User: A tryptophan on one of its helices is the most distinctive residue of this site on the cell wall assembly regulator SMI1, from Bacillales. These are the sequences.

Target: MFTQIEWRFTKSPIDSETISNIEKHFDIEFPEEYKQIVLNYNGARPKPNVYDTEKTKGRTVKSLLSLNQKEEGNIFDVMNWISGKIPSKFIPFANDNSGNYLCFDYSENQKNPPIYLWLHEENRVEKVSDSFASFLSKLYLP

Starting minibinder: NDNAGVTPEETRAARDILARFRRAHDRDPGELDRLSTQIMKSVHQGGSFASPRNRRLFERILEALA

Predicted structure:
Amino acid sequence: MFTQIEWRFTKSPIDSETISNIEKHFDIEFPEEYKQIVLNYNGARPKPNVYDTEKTKGRTVKSLLSLNQKEEGNIFDVMNWISGKIPSKFIPFANDNSGNYLCFDYSENQKNPPIYLWLHEENRVEKVSDSFASFLSKLYLP
Amino acid sequence: NDNAGVTPEETRAARDILARFRRAHDRDPGELDRLSTQIMKSVHQGGSFASPRNRRLFERILEALA
């Protein structure tokens, strides 16, 4: 059983070459489910958008980061803003309205990275799920 | 008046951005996204929203508009 997600407010489209170039740039492989979503819904907002971490209930996600470098707040912009602050091998993929970021953690698993929330004020992380697909399946309505 | 590390100019700049955010609500989704991006950049790059007070003001506006 999978949560059905409506992807709203899609930004400018991207293609597979753009994704591959980003993967090469960061020396990573994005999860296949994430790639399929951004190919169709670059920078979109999920509905439902509420999730829990292992420590906290009721966090919200706003939108996937755009992979289009022409859009302000794209993945490269965000890395420029936060790269000196987040853990090594973390790659941000979604934001909220508080300055925190959902990240893939590539420290140990290149094929299926777990998902963490980086909390910018506390400069710490909370685990969200074992995979991107699991993260999506656990989104709920407030 | 009391606020740790925030200048009056930064407070005014934050309030100007938040007033524009309120006006765009339900009218201009693209402008809302641009303003949200400016706010988040400011959070991380040392601008007006690096202040916790100004960030909480933004959060309260979001709650009121939700």

How do they fit together?

Expert: The structures here are computed, as is every verdict on whether binding rises, falls or holds, so nothing is measured. The binder's second helix lies against the target's Trp81, with binder His44 nestled among that tryptophan, Ile82, Tyr101, Trp118 and His120. Binder Asp33 forms a salt bridge with target Arg45.

User: Are the binder mutations Thr11 to Asn and Met40 to Ile predicted to improve on the start?

Expert: Yes, and this design becomes the current lead. Position 11 makes no lasting contact either way. In the second helix, Ile40 keeps methionine's contact with target Asn97 and adds Lys62, while binder Asp33 gains salt bridges to target Lys11 and Lys62. The stiffer, branched side chain may seat the helix better, though neither mutation is tested alone.

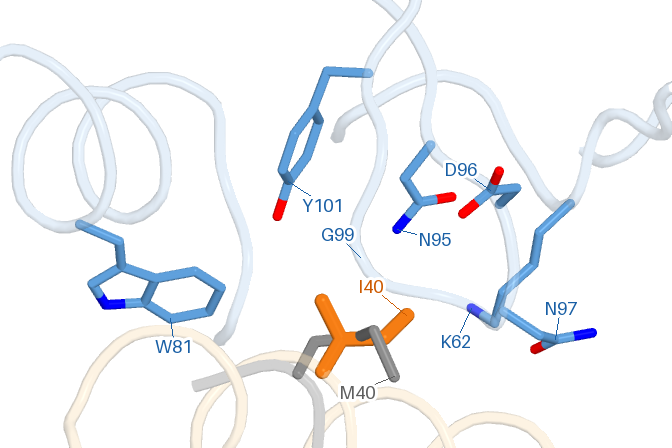
Met40 to Ile near target Lys62, Trp81 and Asn97, with the old side chain gray, the new one orange and target residues blue. In every panel, a dashed line is a polar contact in that particular model; some don't hold up in repeat predictions, and the text doesn't count them.

User: How do Leu32 to Phe and Glu59 to Gly alter the interaction?

Expert: It is predicted to be greatly diminished. Phe32, in the second helix, only grazes target Arg45, and Gly59 gives up a faint contact with target Ser98. Binder Ile40 slips off target Asn97. Glycine may also loosen the third helix.

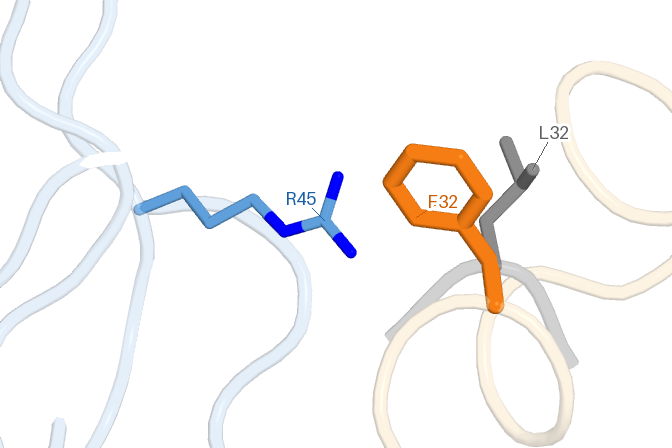
Leu32 to Phe beside target Arg45.

User: What is the binding outcome of Glu9 to Ala with Glu59 to Arg?

Expert: Impaired binding is predicted. Position 9, in the first helix, stays clear of the target. Arg59 reverses a charge and loses the light touch on target Ser98, and binder Ser36 stops packing against target Lys62. These small changes leave the cause uncertain.

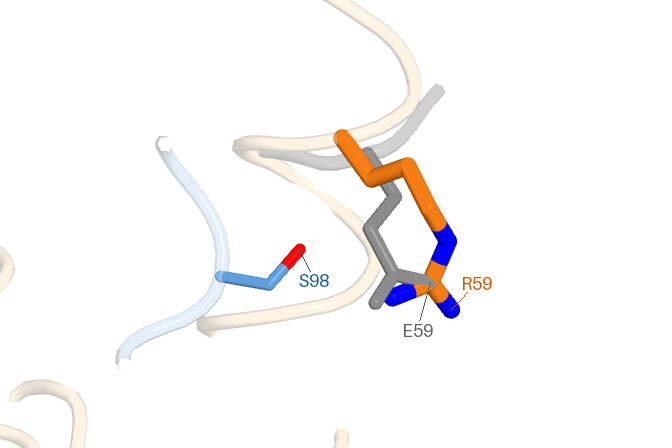
Glu59 to Arg near target Ser98.

User: Do Gln45 to Asp and Leu62 to Asn leave binding intact?

Expert: No, predicted binding suffers badly. Binder Gln45 rests on target Trp81, and binder Leu62, in the third helix, on target Asn97. Both contacts vanish and the binder shifts, perhaps because the short polar replacements offer too little packing surface.

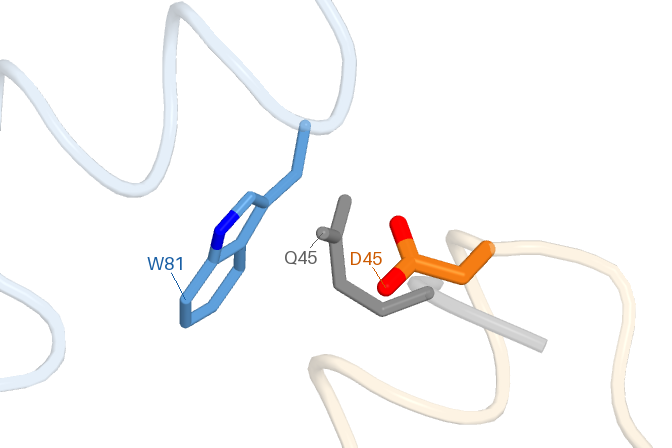
Gln45 to Asp beside target Trp81.

User: What happens to binding with Pro29 to Leu and Ser36 to Asp?

Expert: It likely drops sharply. Asp36 turns a hydrogen bond with target Lys62 into a salt bridge, but Leu29 loses the loop proline's contact with target Phe9. The binder moves, and its Asp33 and Lys41 lose salt bridges to target Lys11 and Glu72. A new charge pair apparently cannot make up for that.

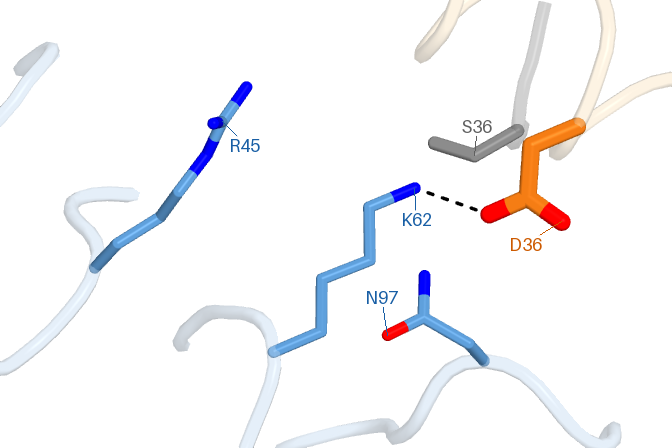
Ser36 to Asp near target Arg45, Lys62 and Asn97.

User: Are Pro29 to Val and Leu62 to Phe an improvement on the current lead?

Expert: No, they are a large predicted step backward, with no reliable placement of the binder. The original residues touch target Phe9 and Asn97 respectively. Proline's rigidity may help shape the loop, but either mutation could be responsible.

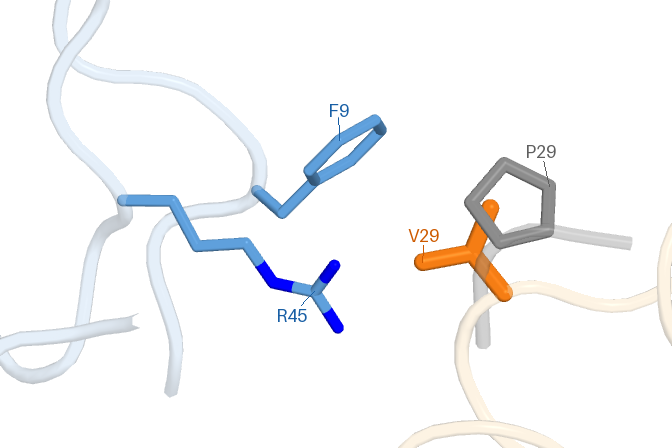
Pro29 to Val near target Phe9 and Arg45.

User: How do Asp33 to Glu and Leu62 to Met affect the interaction?

Expert: It is much weaker in the prediction. Asp33 pairs with target Lys11, Arg45 and Lys62, whereas the longer Glu33 keeps only Arg45. Met62 leaves target Asn97, and the shifted binder loses the hydrogen bond from its Ser36 to target Lys62.

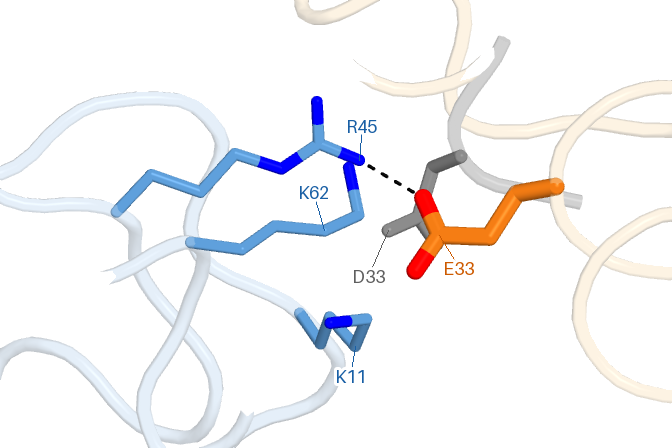
Asp33 to Glu among target Lys11, Arg45 and Lys62.

User: What outcome follows from Ile17 to Glu and Asp28 to Glu?

Expert: Improved binding is predicted, making this the current lead. Position 17 stays off the target, while the longer Glu28 reaches from the loop to target Phe9. The binder repositions, bringing its first helix in: Arg15 pairs with target Glu121 and Ala19 meets target Asn97, though Ser36 lets go of target Lys62. Those first-helix contacts also appear in the previous design, so they cannot alone explain the gain.

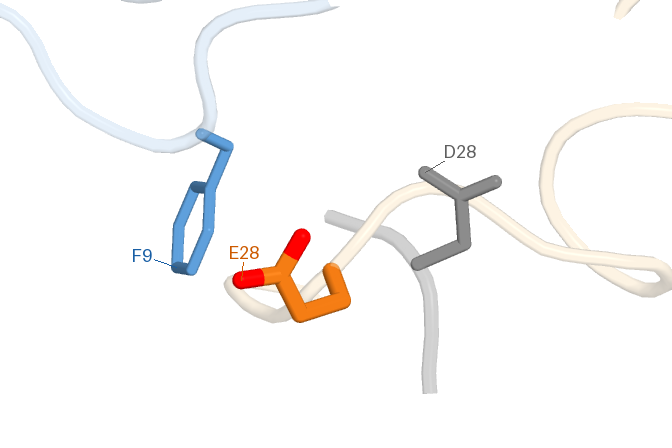
Asp28 to Glu beside target Phe9, with the old binder laid onto the new pose.

User: Does binding survive Pro29 to Asn and Asp33 to Glu?

Expert: It is predicted to be severely impaired. Glu33 retains the salt bridges to target Arg45 and Lys62, but Asn29 loses the contact proline now makes with target Lys11. That suggests the loop as the problem, without clearing the glutamate.

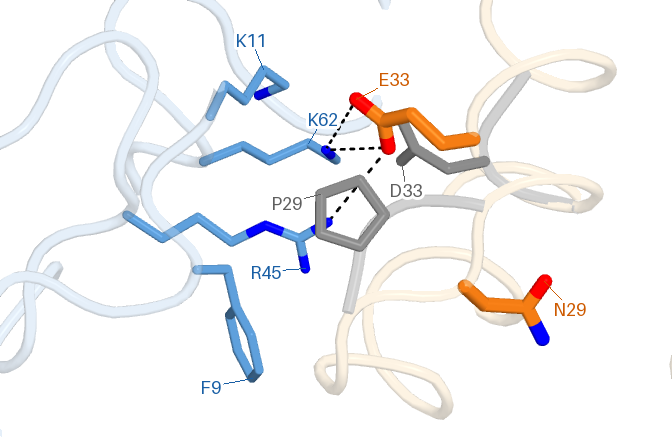
Asp33 to Glu and Pro29 to Asn near target Phe9, Lys11, Arg45 and Lys62.

User: Where does binding go with Arg22 to Met and Asp26 to Glu?

Expert: It likely goes up, and this design becomes the current lead. Arg22, in the first helix, hydrogen bonds to the target backbone at Asp96 and Asn97, but puts positive charge beside target Lys62. Met22 gives up those bonds and the like charge while still touching Asn97. In the loop, Glu26 keeps the salt bridge to target Arg8 and adds Arg45, and binder Ser36 regains its hydrogen bond to target Lys62. Both mutations plausibly suit this positive patch.

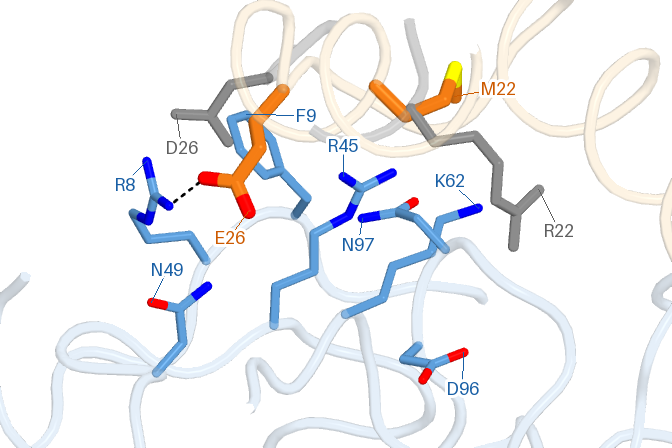
Arg22 to Met and Asp26 to Glu near target Arg8, Arg45, Lys62 and Asn97.

User: Do Arg27 to Lys and Asp33 to Glu improve on the current lead?

Expert: No, they are a predicted step backward. Lys27 settles on target Phe9, which arginine only brushes, and Glu33 keeps the existing salt bridges. However, binder Met22, Arg23 and Glu28 lose contact with target Asn97, Thr60 and Phe9 respectively. Even conservative swaps seem able to unsettle their neighbours.

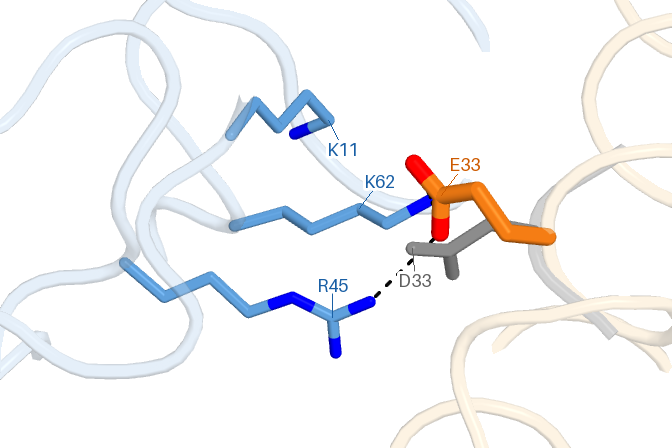
Asp33 to Glu near target Lys11, Arg45 and Lys62.

User: How is the interaction changed by Met22 to Tyr and Arg27 to Gln?

Expert: It is greatly diminished in the prediction. Tyr22 adds a hydrogen bond to target Arg45 and packs against target Arg45, Lys62 and Asn97. Gln27 just skims target Phe9, and binder Pro29 leaves target Lys11. The contacts do not account for so large a drop.

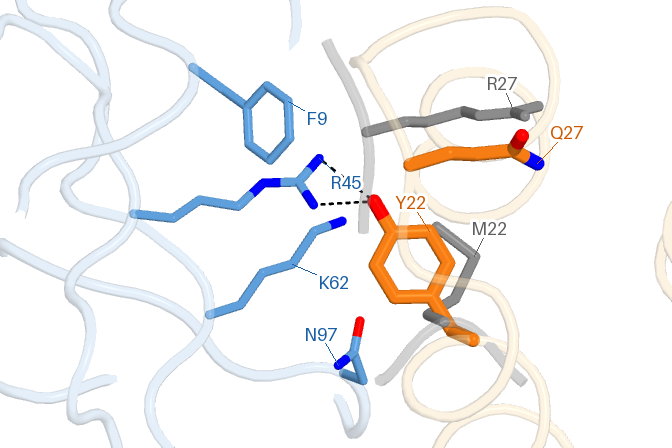
Met22 to Tyr and Arg27 to Gln near target Phe9, Arg45, Lys62 and Asn97.

User: What is the outcome of Asp33 to Asn with His44 to Asn?

Expert: Much poorer binding is predicted. Neutral Asn33 loses the salt bridges to target Arg45 and Lys62, moving to target Phe9 and Thr10. Asn44 abandons the aromatic pocket around target Trp81 for target Leu39 and Asn40. Losing both a charge and a ring probably explains why the binder is displaced.

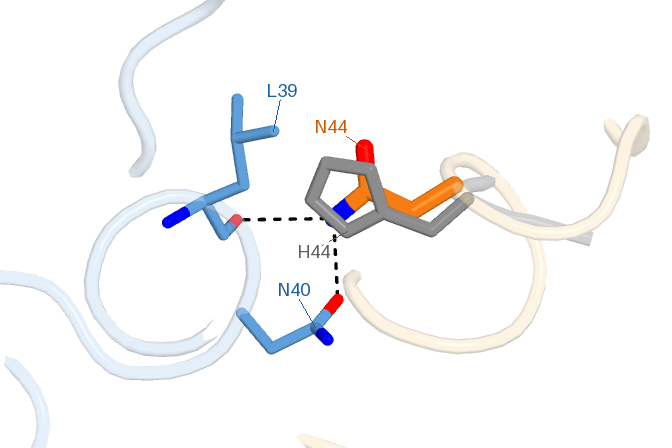
His44 to Asn near target Leu39 and Asn40, with the old binder laid onto the new pose.

User: Is binding preserved with Arg27 to Tyr and Phe49 to Ser?

Expert: No, it is predicted to be far worse, and the binder finds no dependable position. Arg27 has only marginal contacts to lose, while Phe49, in the loop after the second helix, lies against target Ser98. Serine may be too small to replace that ring.

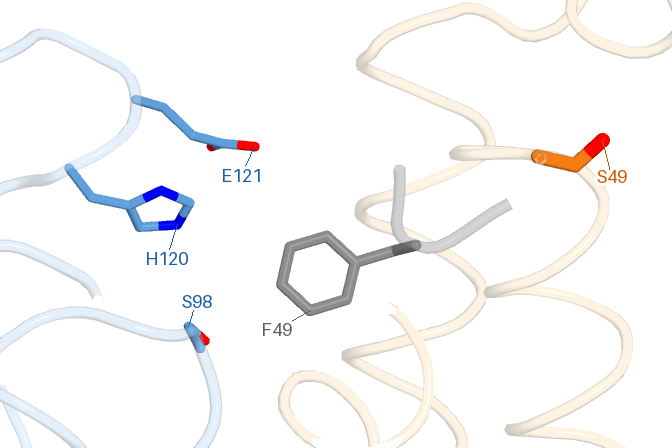
Phe49 to Ser near target Ser98, His120 and Glu121, with the variant laid onto the earlier design's pose.

User: What do Ala19 to Asp and Phe49 to Leu do to binding?

Expert: It likely falls steeply. Asp19 keeps alanine's contact with target Asn97 and adds a hydrogen bond, but Leu49 no longer reaches target Ser98. Burying a charge at position 19 or losing the ring at 49 could each be costly.

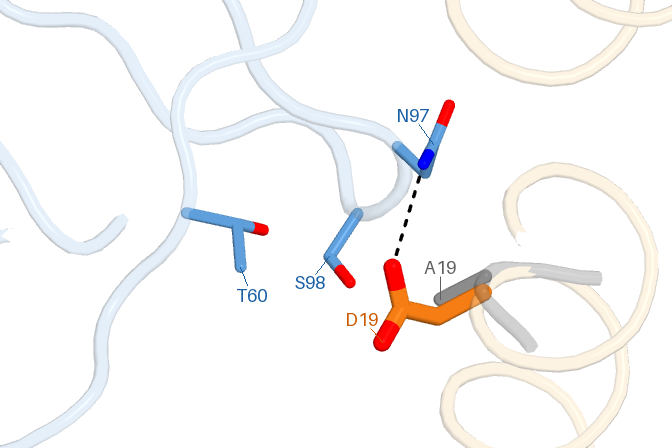
Ala19 to Asp near target Thr60, Asn97 and Ser98.

User: Would Glu26 to Ala with Asp33 to Phe beat the current lead?

Expert: No, it is a large predicted step backward, with no trustworthy arrangement of the complex. The mutations remove the acids that pair with target Arg8, Arg45 and Lys62, presumably leaving that positive patch with little to hold.

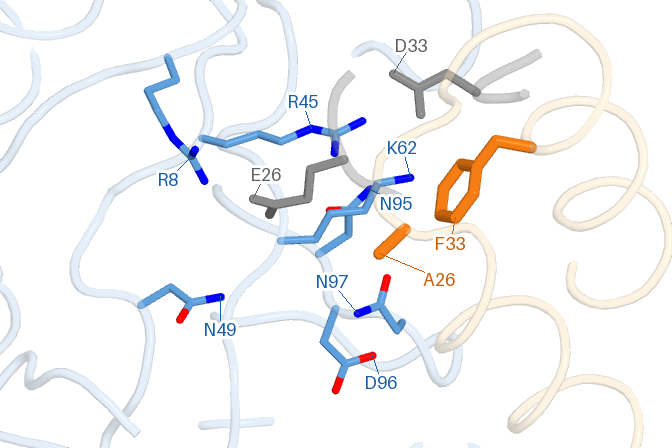
Asp33 to Phe and Glu26 to Ala near target Arg8, Arg45 and Lys62.

User: How do Glu26 to Asp and Gln38 to Leu alter the interaction?

Expert: It is predicted to weaken greatly. Asp26 loses the salt bridges to target Arg8 and Arg45, and Leu38, in the second helix, loses a slight contact with target Glu72. Binder Glu28 and Pro29 also lose contacts. Aspartate reaches Arg8 in an earlier lead, so its shorter length is probably only part of the cause.

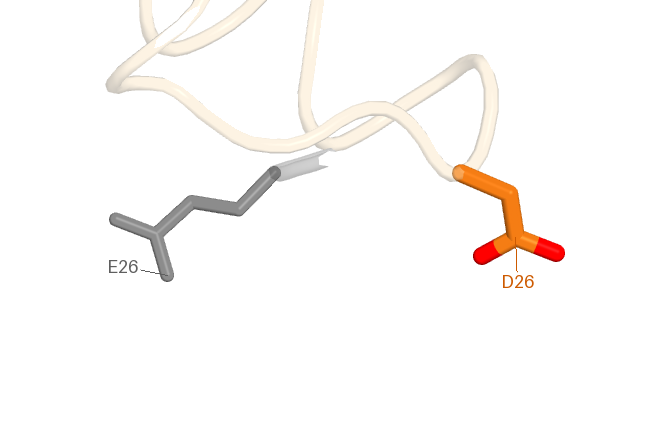
Glu26 to Asp, with the old binder laid onto the new pose and no target residue close enough to draw.

User: What binding outcome do Ala19 to Ile and Val43 to Ser give?

Expert: Severely impaired binding is predicted, and the binder's placement becomes uncertain. Isoleucine may crowd target Asn97 where alanine fits. Val43 scarcely meets target His120, though serine there might weaken the second helix.

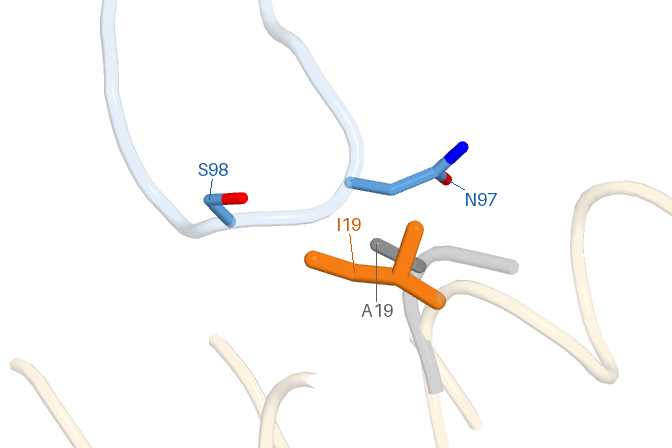
Ala19 to Ile beside target Asn97 and Ser98.

User: Do Glu28 to Trp and Ser36 to Asp leave binding intact?

Expert: No, predicted binding is far worse. Trp28 leaves target Phe9 for the Trp81 pocket that binder His44 occupies in the current lead, and Asp36 loses serine's hydrogen bond to target Lys62. Binder Met22, Arg23 and Pro29 lose contacts as the binder moves. The new ring may be competing for the pocket.

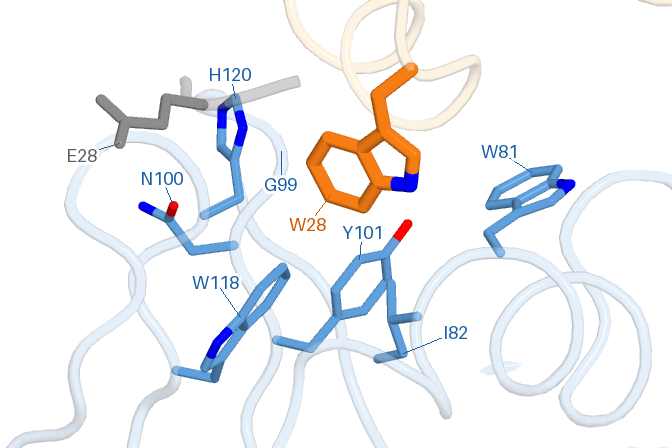
Glu28 to Trp among target Trp81, Ile82, Tyr101, Trp118 and His120, with the old binder laid onto the new pose.

User: Which design comes out best overall?

Expert: The current lead, predicted to bind far better than the start, with a confidently modelled interface. It carries Thr11 to Asn, Ile17 to Glu, Arg22 to Met, Asp26 to Glu, Asp28 to Glu and Met40 to Ile.

Final sequence: NDNAGVTPEENRAARDELARFMRAHEREPGELDRLSTQIIKSVHQGGSFASPRNRRLFERILEALA

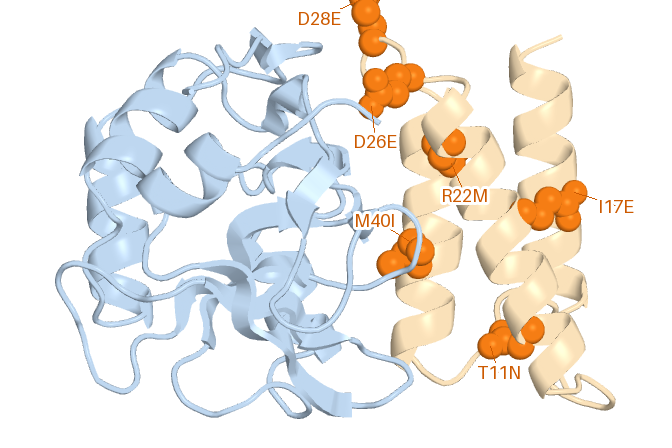
The whole final complex, with the target pale blue, the binder pale orange and side chains that differ from the start as orange spheres.

User: What does this target want from a binder?

Expert: The predictions favor a ring, His44, in the target's Trp81 pocket, and acids facing its positive patch: Glu26 for target Arg8 and Arg45, and Asp33 for target Arg45 and Lys62. Binder Ser36 hydrogen bonds to that same lysine.

Along target Asn97, Ser98 and Gly99, they favor nonpolar binder residues: small Ala19, flexible Met22, branched Ile40 and aromatic Phe49. At the edges, binder Glu28 and Pro29 cover target Phe9, while binder Asn11 and Arg15 engage target Glu121.

They disfavor positive charge beside target Lys62, removing the acids, lengthening Asp33, replacing Pro29 or Leu62, enlarging Ala19, shrinking Phe49, putting aspartate at 36, and adding a rival ring at 28. Because the mutations come in pairs, each of these preferences is an inference.